The target is a bacterial helix-turn-helix protein.

Target sequence: MTIPAHRIAFGERLRTLRRELGWSSQEAFAHHVGLDRTYISGLERGSRNPTLDVIVKLAHGLDVKPAELLSTIY

Starting nanobody, numbered sequentially along the chain: QVQLVESGGGSVQAGGSLRLSCAASGNISSVRAFGWFRQAPGKEREGVAALSLRIDYTYYADSVKGRFTVSLDNAKNTVYLQMNSLKPEDTALYYCAALPATSRGPILSVAFYAYWGQGTQVTVSA

Modelled complex:
């Protein structure tokens, strides 16, 4: 099963930003943004295709612009 | 260097409202966010509300959501905390604080705020 490159890139970027911005725990971050931890884990592994609204919700939870989450997608 | 001066504290009956003000001066361009924090006697200082200048978004502790509103008047460099439906458990010393643009920490985390006011007391009677 091949995960699309853009989902891998998004997931790695999300994980990197989350950890850099002080959210070392997926569970704590999931509660902060109002999503399930398993959904966050799926996003970070690239197994989930987030909606625009989810991308915005994640960005707001990190106090960054949505563009920062998408910066590694070409 | 950012200087912060709070005002607007006082005593009010439960169910009442107060509006806190925080006048900011100095190097405001170096600020990522303004935050309101509070400390009740015998408790640790906790985040209440914050306004991100980076993305123009507001954050609230669960205990105050729907009751408190943080806002900024850019022309006056003044941050406000409108506190409605006040409860006795809101009684605390309230601090205004500024988060440096260089900080990468969570916006409601006390540990990352570098500039602090001296606080204004809010007392809510049953």
């Amino acid at each position: 099963m091949t995960i699309p490159a853009h989902r891998i890139a998004f997931g790695e970027r999300l994980r990197t930003l989350r950890r850099e911005l002080g959210w070392s725990s997926q569970e704590a971050f999931a509660h902060h943004v109002g999503l399930d931890r398993t959904y966050i884990s799926g996003l970070e592994r690239g197994s989930r295709n987030p909606t625009l609204d989810v991308i915005v919700k994640l960005a707001h939870g990190l106090d960054v612009k949505p563009a920062e989450l998408l910066s590694t997608i070409y | 260097q950012v200087q912060l001066v709070e005002s607007g504290g006082g005593s009010v009956q439960a169910g009442g409202s107060l509006r806190l003000s925080c006048a900011a001066s100095g190097n405001i361009s170096s600020v990522r966010a303004f935050g309101w924090f509070r400390q009740a006697p015998g408790k640790e200082r906790e985040g209440v509300a914050a306004l991100s200048l980076r993305i123009d978004y507001t954050y609230y502790a669960d205990s105050v959501k729907g009751r408190f509103t943080v806002s900024l008047d850019n022309a006056k460099n003044t941050v406000y905390l409108q506190m409605n439906s006040l409860k006795p458990e809101d009684t605390a010393l309230y601090y205004c604080a500024a988060l440096p643009a260089t900080s990468r920490g969570p916006i409601l985390s006390v540990a990352f705020y570098a500039y602090w006011g001296q606080g204004t007391q809010v007392t809510v009677s049953a």

Every structure and binding outcome here is computed rather than measured.

## Mutant 1: Y57E

With Y57E in place, the binder is predicted to bind worse than the starting design, the first baseline. Y57, in CDR2, rests against helical target residue H60. Glutamate replaces that ring with a charge, and the mutant has no reliable pose.

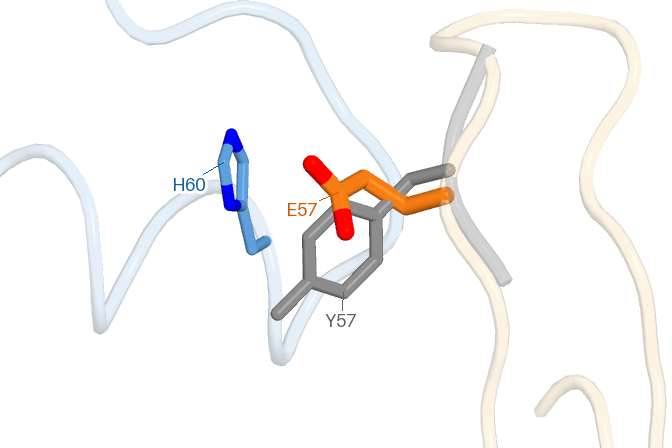
Y57E beside target H60, with the old side chain gray, the new one orange and target residues blue. Only one of the repeated predictions is pictured each time, with dashes for its possible hydrogen bonds; the text goes by what most predictions agree on, which may be fewer bonds.

## Mutant 2: Y59S

Y59S sends predicted binding far below the baseline. CDR2 residue Y59 packs against target H60 and D63, hydrogen-bonding to the H60 backbone and to D63. No dependable pose emerges with serine, which keeps a hydroxyl but presumably lacks the reach and packing surface.

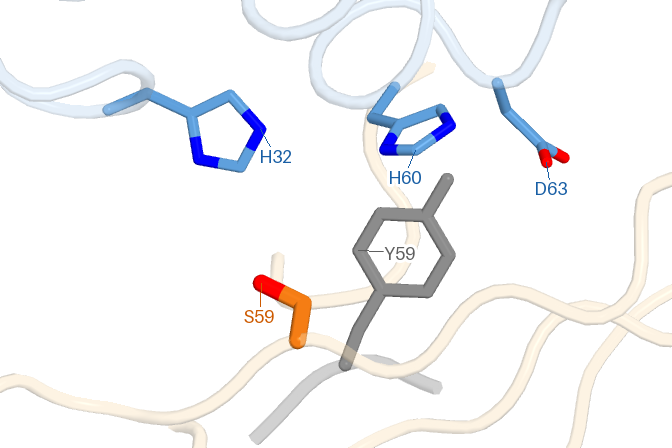
Y59S with target H32, H60 and D63.

## Mutant 3: S52L

For S52L, predicted binding deteriorates sharply. S52, in CDR2, hydrogen-bonds to D63 in a target loop. Leucine is bulkier and cannot make that bond, and the mutant's placement becomes uncertain.

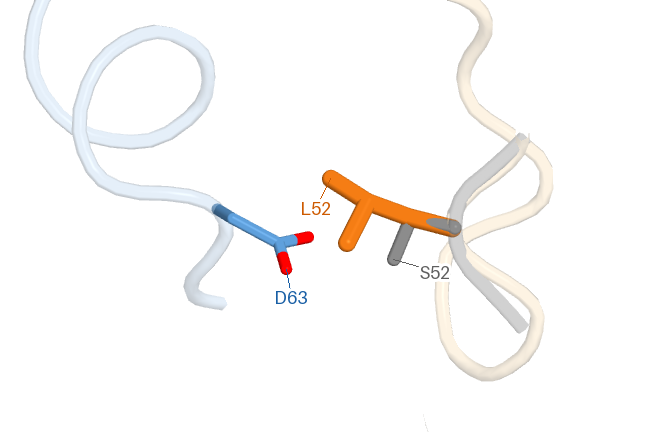
S52L overlaid on the baseline pose, with target D63.

## Mutant 4: Y57N

Once Y57N is introduced, the nanobody is predicted to be a weaker binder, with no trustworthy pose. Asparagine is neutral, so the missing ring against target H60 explains both Y57 results better than charge does.

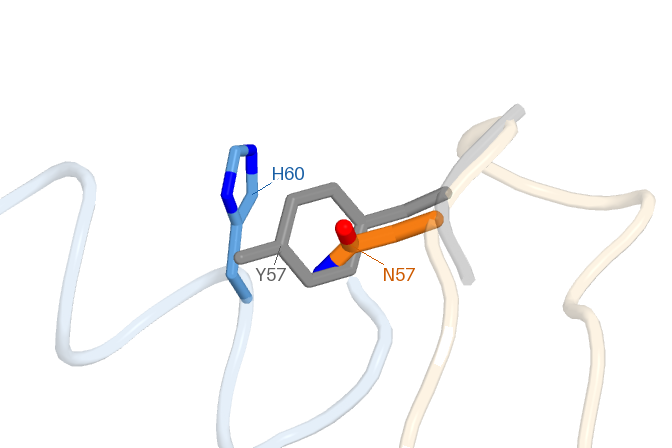
Y57N beside target H60.

## Mutant 5: I107K

The I107K variant is expected to bind far less tightly than the baseline. I107, in CDR3, only grazes target D63. Lysine could in principle pair with that aspartate, yet no convincing pose forms. So light a contact does not explain so large a drop.

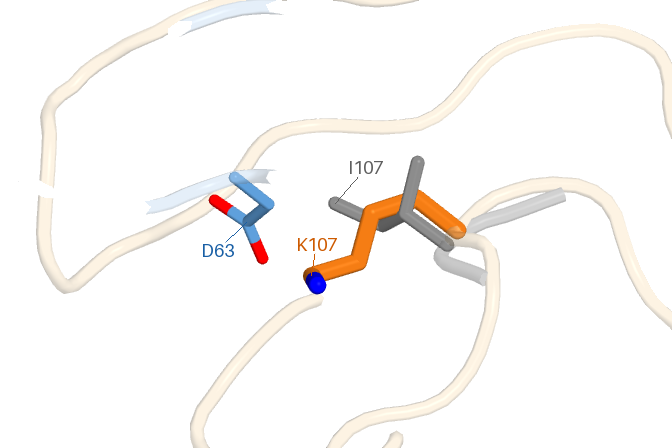
I107K overlaid on the baseline pose, with target D63.

## Mutant 6: P106Q

With P106Q in place, the binder is predicted to bind about the same. CDR3 residue P106 lies against target L21, G22 and W23, where a helix gives way to a loop. Glutamine loses the L21 packing, keeps the rest and hydrogen-bonds to the G22 backbone, apparently an even trade. The baseline is unchanged.

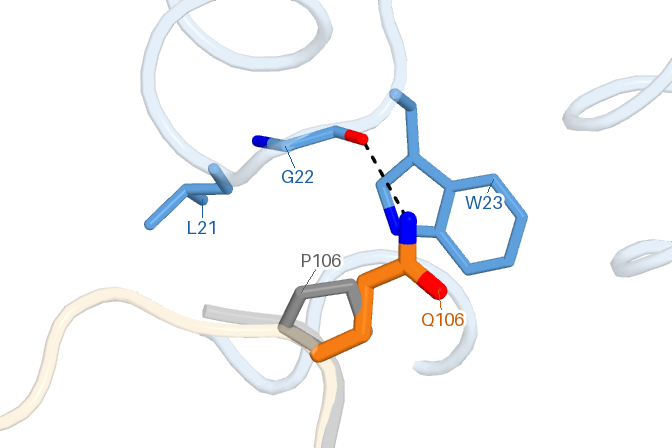
P106Q with target L21, G22 and W23.

## Mutant 7: Y57G

Y57G puts predicted binding below the baseline. Glycine leaves no side chain to meet target H60, and the pose is unresolved. Its similar outcome to glutamate and asparagine suggests that neither replaces what the ring provides.

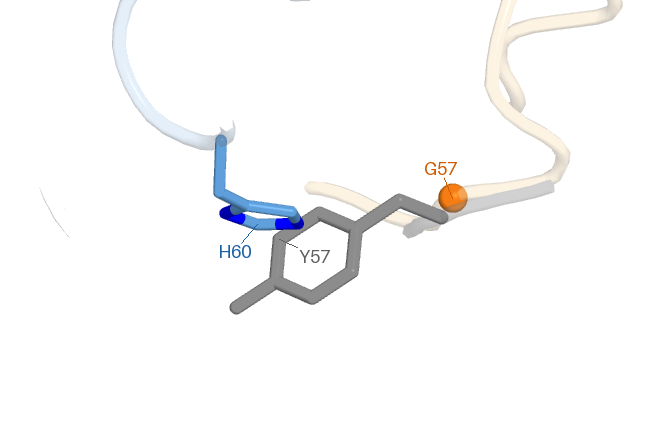
Y57G beside target H60.

## Mutant 8: I55L

For I55L, predicted binding deteriorates. I55, in CDR2, nestles against target H60, D63, V64 and K65. Leucine is equally large and similarly hydrophobic but gives no reliable pose, so isoleucine's branching near the backbone probably matters.

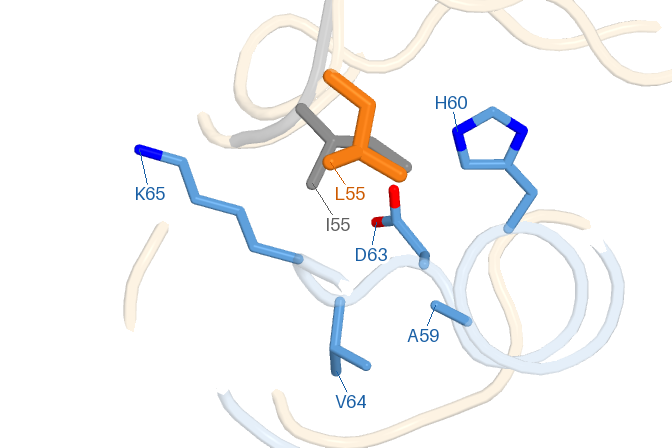
I55L with target A59, H60, D63, V64 and K65.

## Mutant 9: I55R

Once I55R is introduced, the nanobody is predicted to be a much weaker binder, without a settled pose. Arginine gives up isoleucine's compact shape and brings positive charge toward target K65, which may explain why it fares worse than leucine.

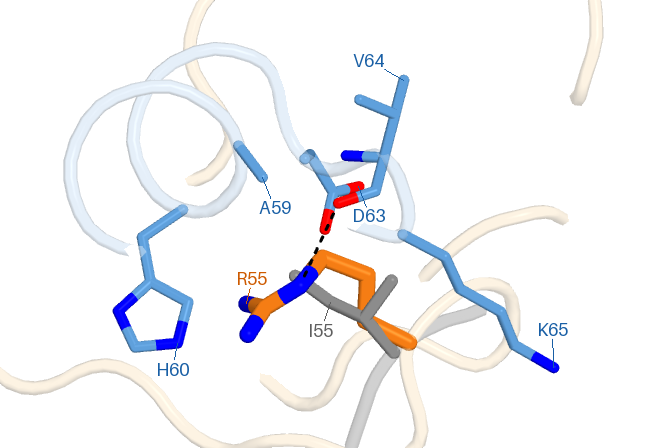
I55R with target A59, H60, D63, V64 and K65.

## Mutant 10: S52N

The S52N variant is expected to bind much more weakly than the baseline. Asparagine could donate a hydrogen bond to target D63 as serine does, but no credible pose results. Polarity alone seems insufficient.

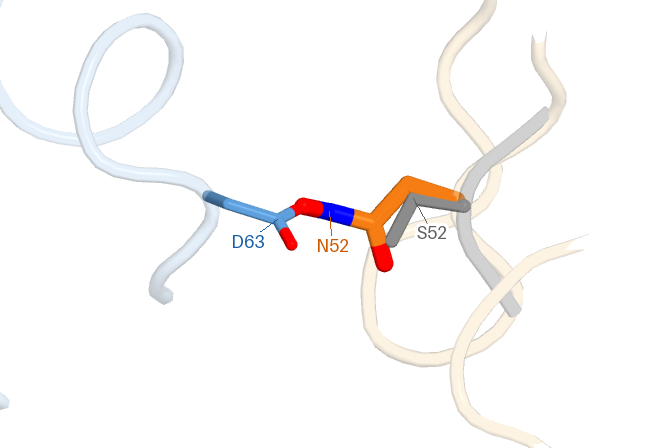
S52N beside target D63.

## Mutant 11: S52Q

With S52Q in place, the binder is predicted to bind far worse, and its pose is again uncertain. Glutamine, like leucine and asparagine, is larger than serine, pointing to limited room beside target D63.

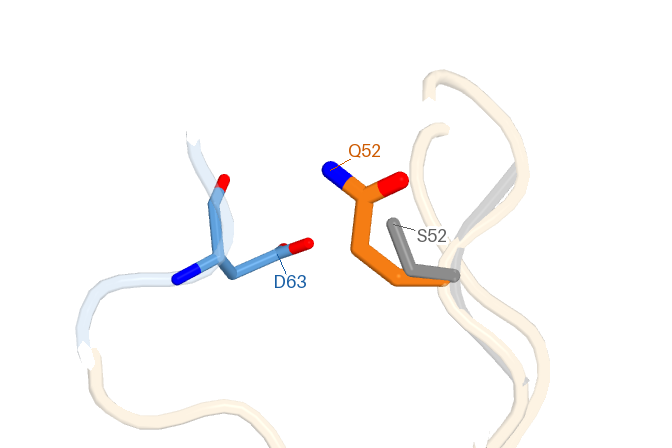
S52Q overlaid on the baseline pose, with target D63.

## Mutant 12: R54Y

R54Y lifts predicted binding above the baseline. CDR2 residue R54 hydrogen-bonds to the target's D63 backbone. Tyrosine instead packs against V64 and K65 and hydrogen-bonds to helical E68, so both its ring and its hydroxyl seem useful.

Elsewhere, binder R32 picks up a hydrogen bond to the D63 backbone, while Y59 loses its bond to D63 and R104 loses its salt bridge to target E20. This mutant becomes the baseline.

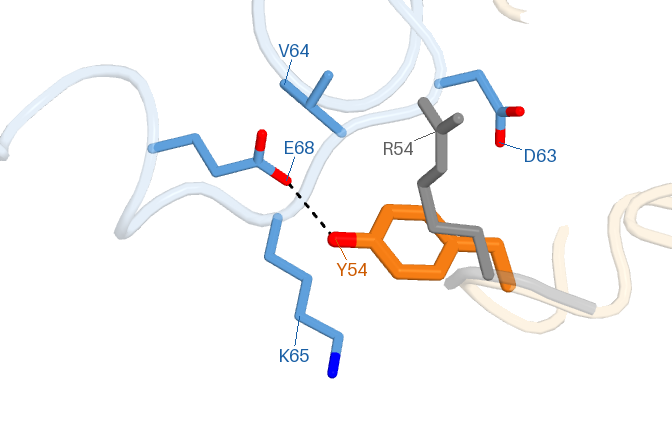
R54Y with target D63, V64, K65 and E68.

## Mutant 13: Y59P

For Y59P, predicted binding deteriorates steeply, leaving no dependable pose. Baseline Y59 still packs against target H60 and hydrogen-bonds to its backbone. Proline, like serine, is probably too short for either role, and it may also distort the binder's backbone.

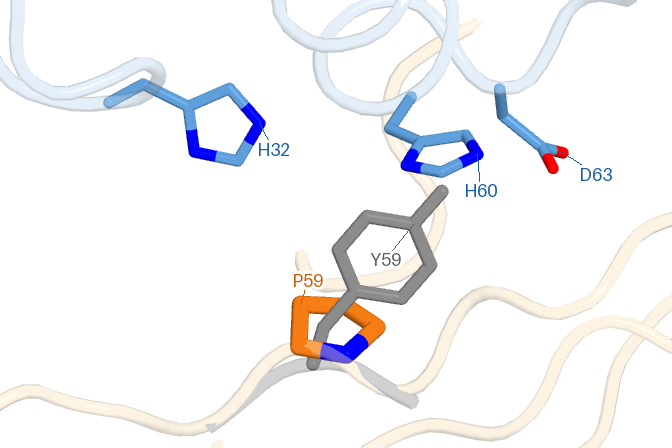
Y59P overlaid on the baseline pose, with target H32, H60 and D63.

## Mutant 14: S52R

Once S52R is introduced, the nanobody is predicted to be a far weaker binder, with no clear placement. Arginine's charge complements target D63, but its bulk probably cannot fit where serine makes its hydrogen bond.

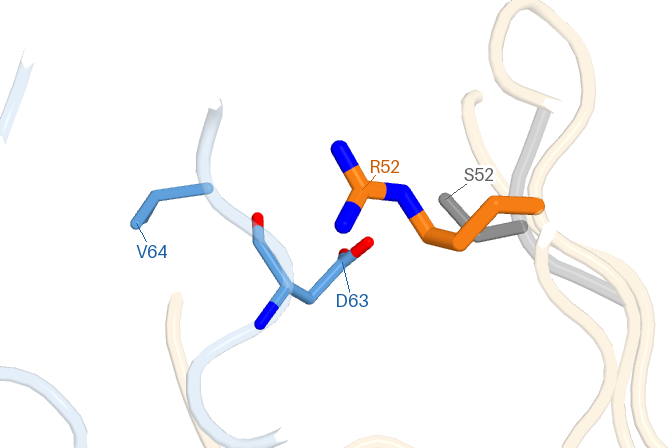
S52R with target D63 and V64.

## Mutant 15: R32K

The R32K variant is predicted to bind less tightly than the baseline. R32, in CDR1, forms a salt bridge with target D63 and hydrogen-bonds to its backbone. Lysine keeps only the salt bridge, suggesting that arginine's forked head matters beyond its charge. The binder's Y59 bond to D63 and R104 salt bridge to E20 return, but do not appear to compensate.

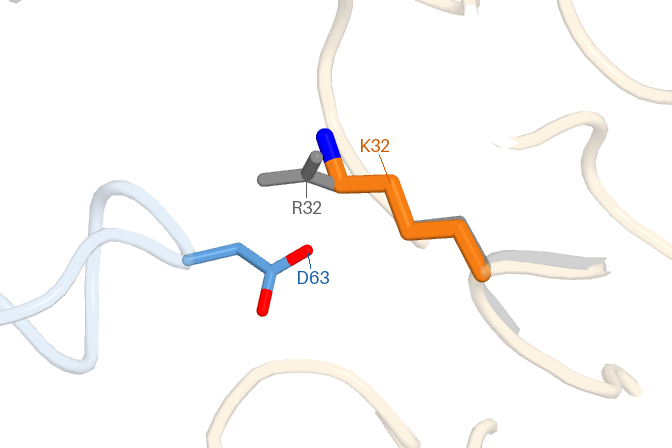
R32K beside target D63.

## Mutant 16: I107W

With I107W in place, the binder is expected to bind far worse. I107 makes only glancing contact with target D63, and tryptophan yields no convincing pose. Together with lysine, this hints that the position lacks room or helps shape CDR3.

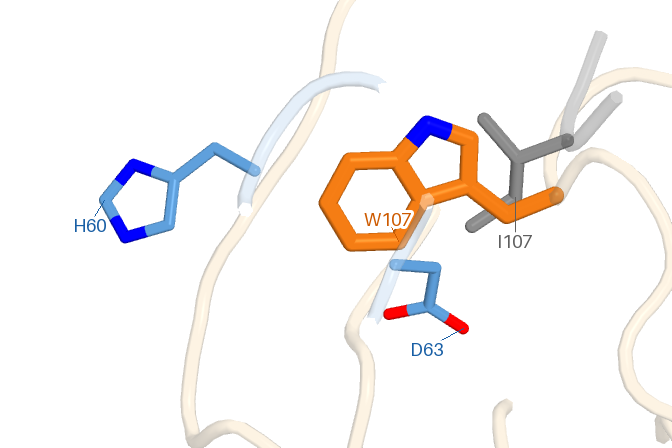
I107W overlaid on the baseline pose, with target H60 and D63.

## Mutant 17: P106I

P106I moves predicted binding above the baseline. Isoleucine keeps proline's packing against target G22 and W23 and adds a backbone-to-backbone hydrogen bond with L21. Binder I107 also settles against target D63.

Replacing proline frees a backbone NH, but glutamine does that too without a gain on the earlier baseline, so the branched hydrophobic side chain probably contributes. This mutant is the new baseline.

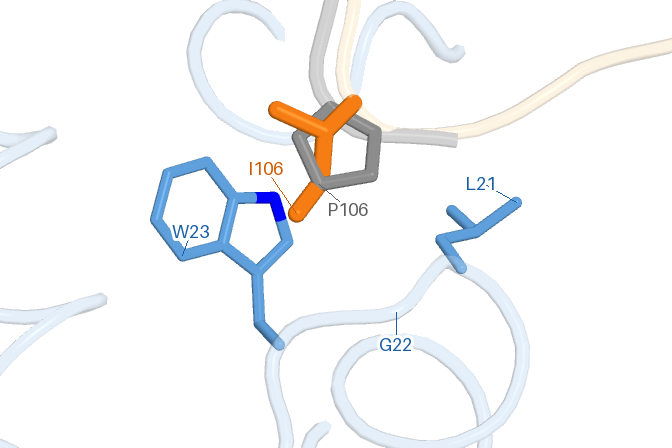
P106I with target L21, G22 and W23.

## Mutant 18: G105I

For G105I, predicted binding deteriorates greatly. Glycine and isoleucine alike only brush target L21 from this CDR3 position, but neighboring I106 loses its backbone bond to L21. Glycine may permit the loop shape that this bond requires.

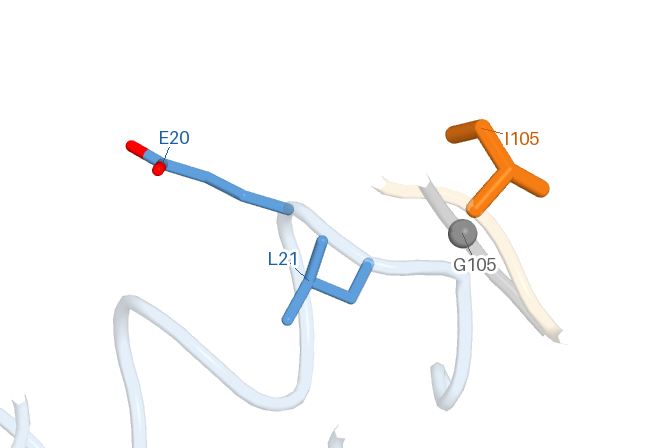
G105I with target E20 and L21.

## Mutant 19: F112L

Once F112L is introduced, the nanobody is predicted to be a tighter binder. F112, in CDR3, skims target L21, and leucine makes no persistent target contact, so the contacts do not explain the gain. The substitution is kept.

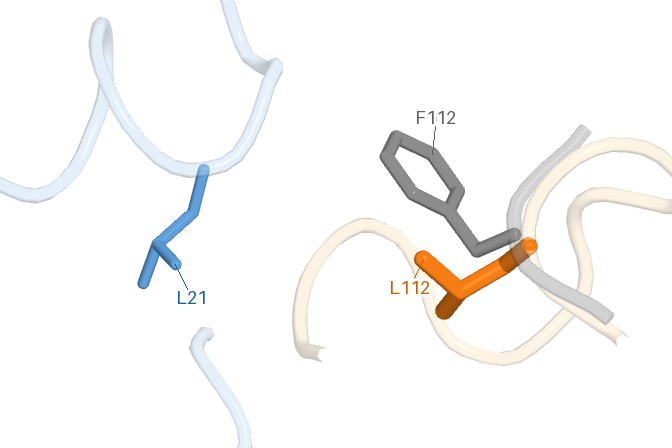
F112L near target L21.

## What the target wants

The best design carries R54Y, P106I and F112L, and is predicted to bind far better than the start, with a well-defined interface.

Final sequence: QVQLVESGGGSVQAGGSLRLSCAASGNISSVRAFGWFRQAPGKEREGVAALSLYIDYTYYADSVKGRFTVSLDNAKNTVYLQMNSLKPEDTALYYCAALPATSRGIILSVALYAYWGQGTQVTVSA

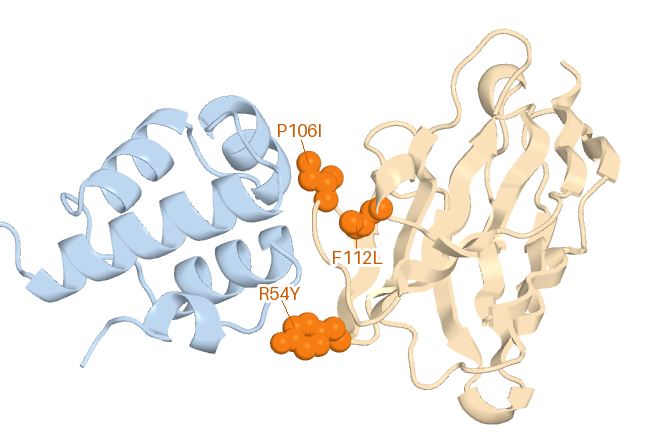
The final complex, with the target pale blue, the binder pale orange and side chains that differ from the start as orange spheres.

The predictions favor a binder centered on target D63, with arginine at position 32 gripping its side chain and backbone, and a small serine at 52 hydrogen-bonding to it. Around that center, they favor a branched isoleucine at 55 and tyrosines at 57 and 59 against target H60. Tyrosine at 54 extends the interface across target V64 and K65 to E68.

At target L21, G22 and W23, the predictions favor isoleucine at binder position 106, with a flexible glycine before it and isoleucine retained after it. Leucine is preferred to phenylalanine at 112, for unclear reasons. In the final model, binder R104 also packs against L21 and forms a salt bridge with E68, and framework D62 hydrogen-bonds to target H31, though neither position is tested by substitution.

The predictions argue against enlarging binder positions 52 or 105, removing the rings at 57 or 59, and placing lysine or tryptophan at 107. They also disfavor the conservative swaps I55L and R32K, and positive charges at 52, 55 or 107, however close these sit to the target's D63.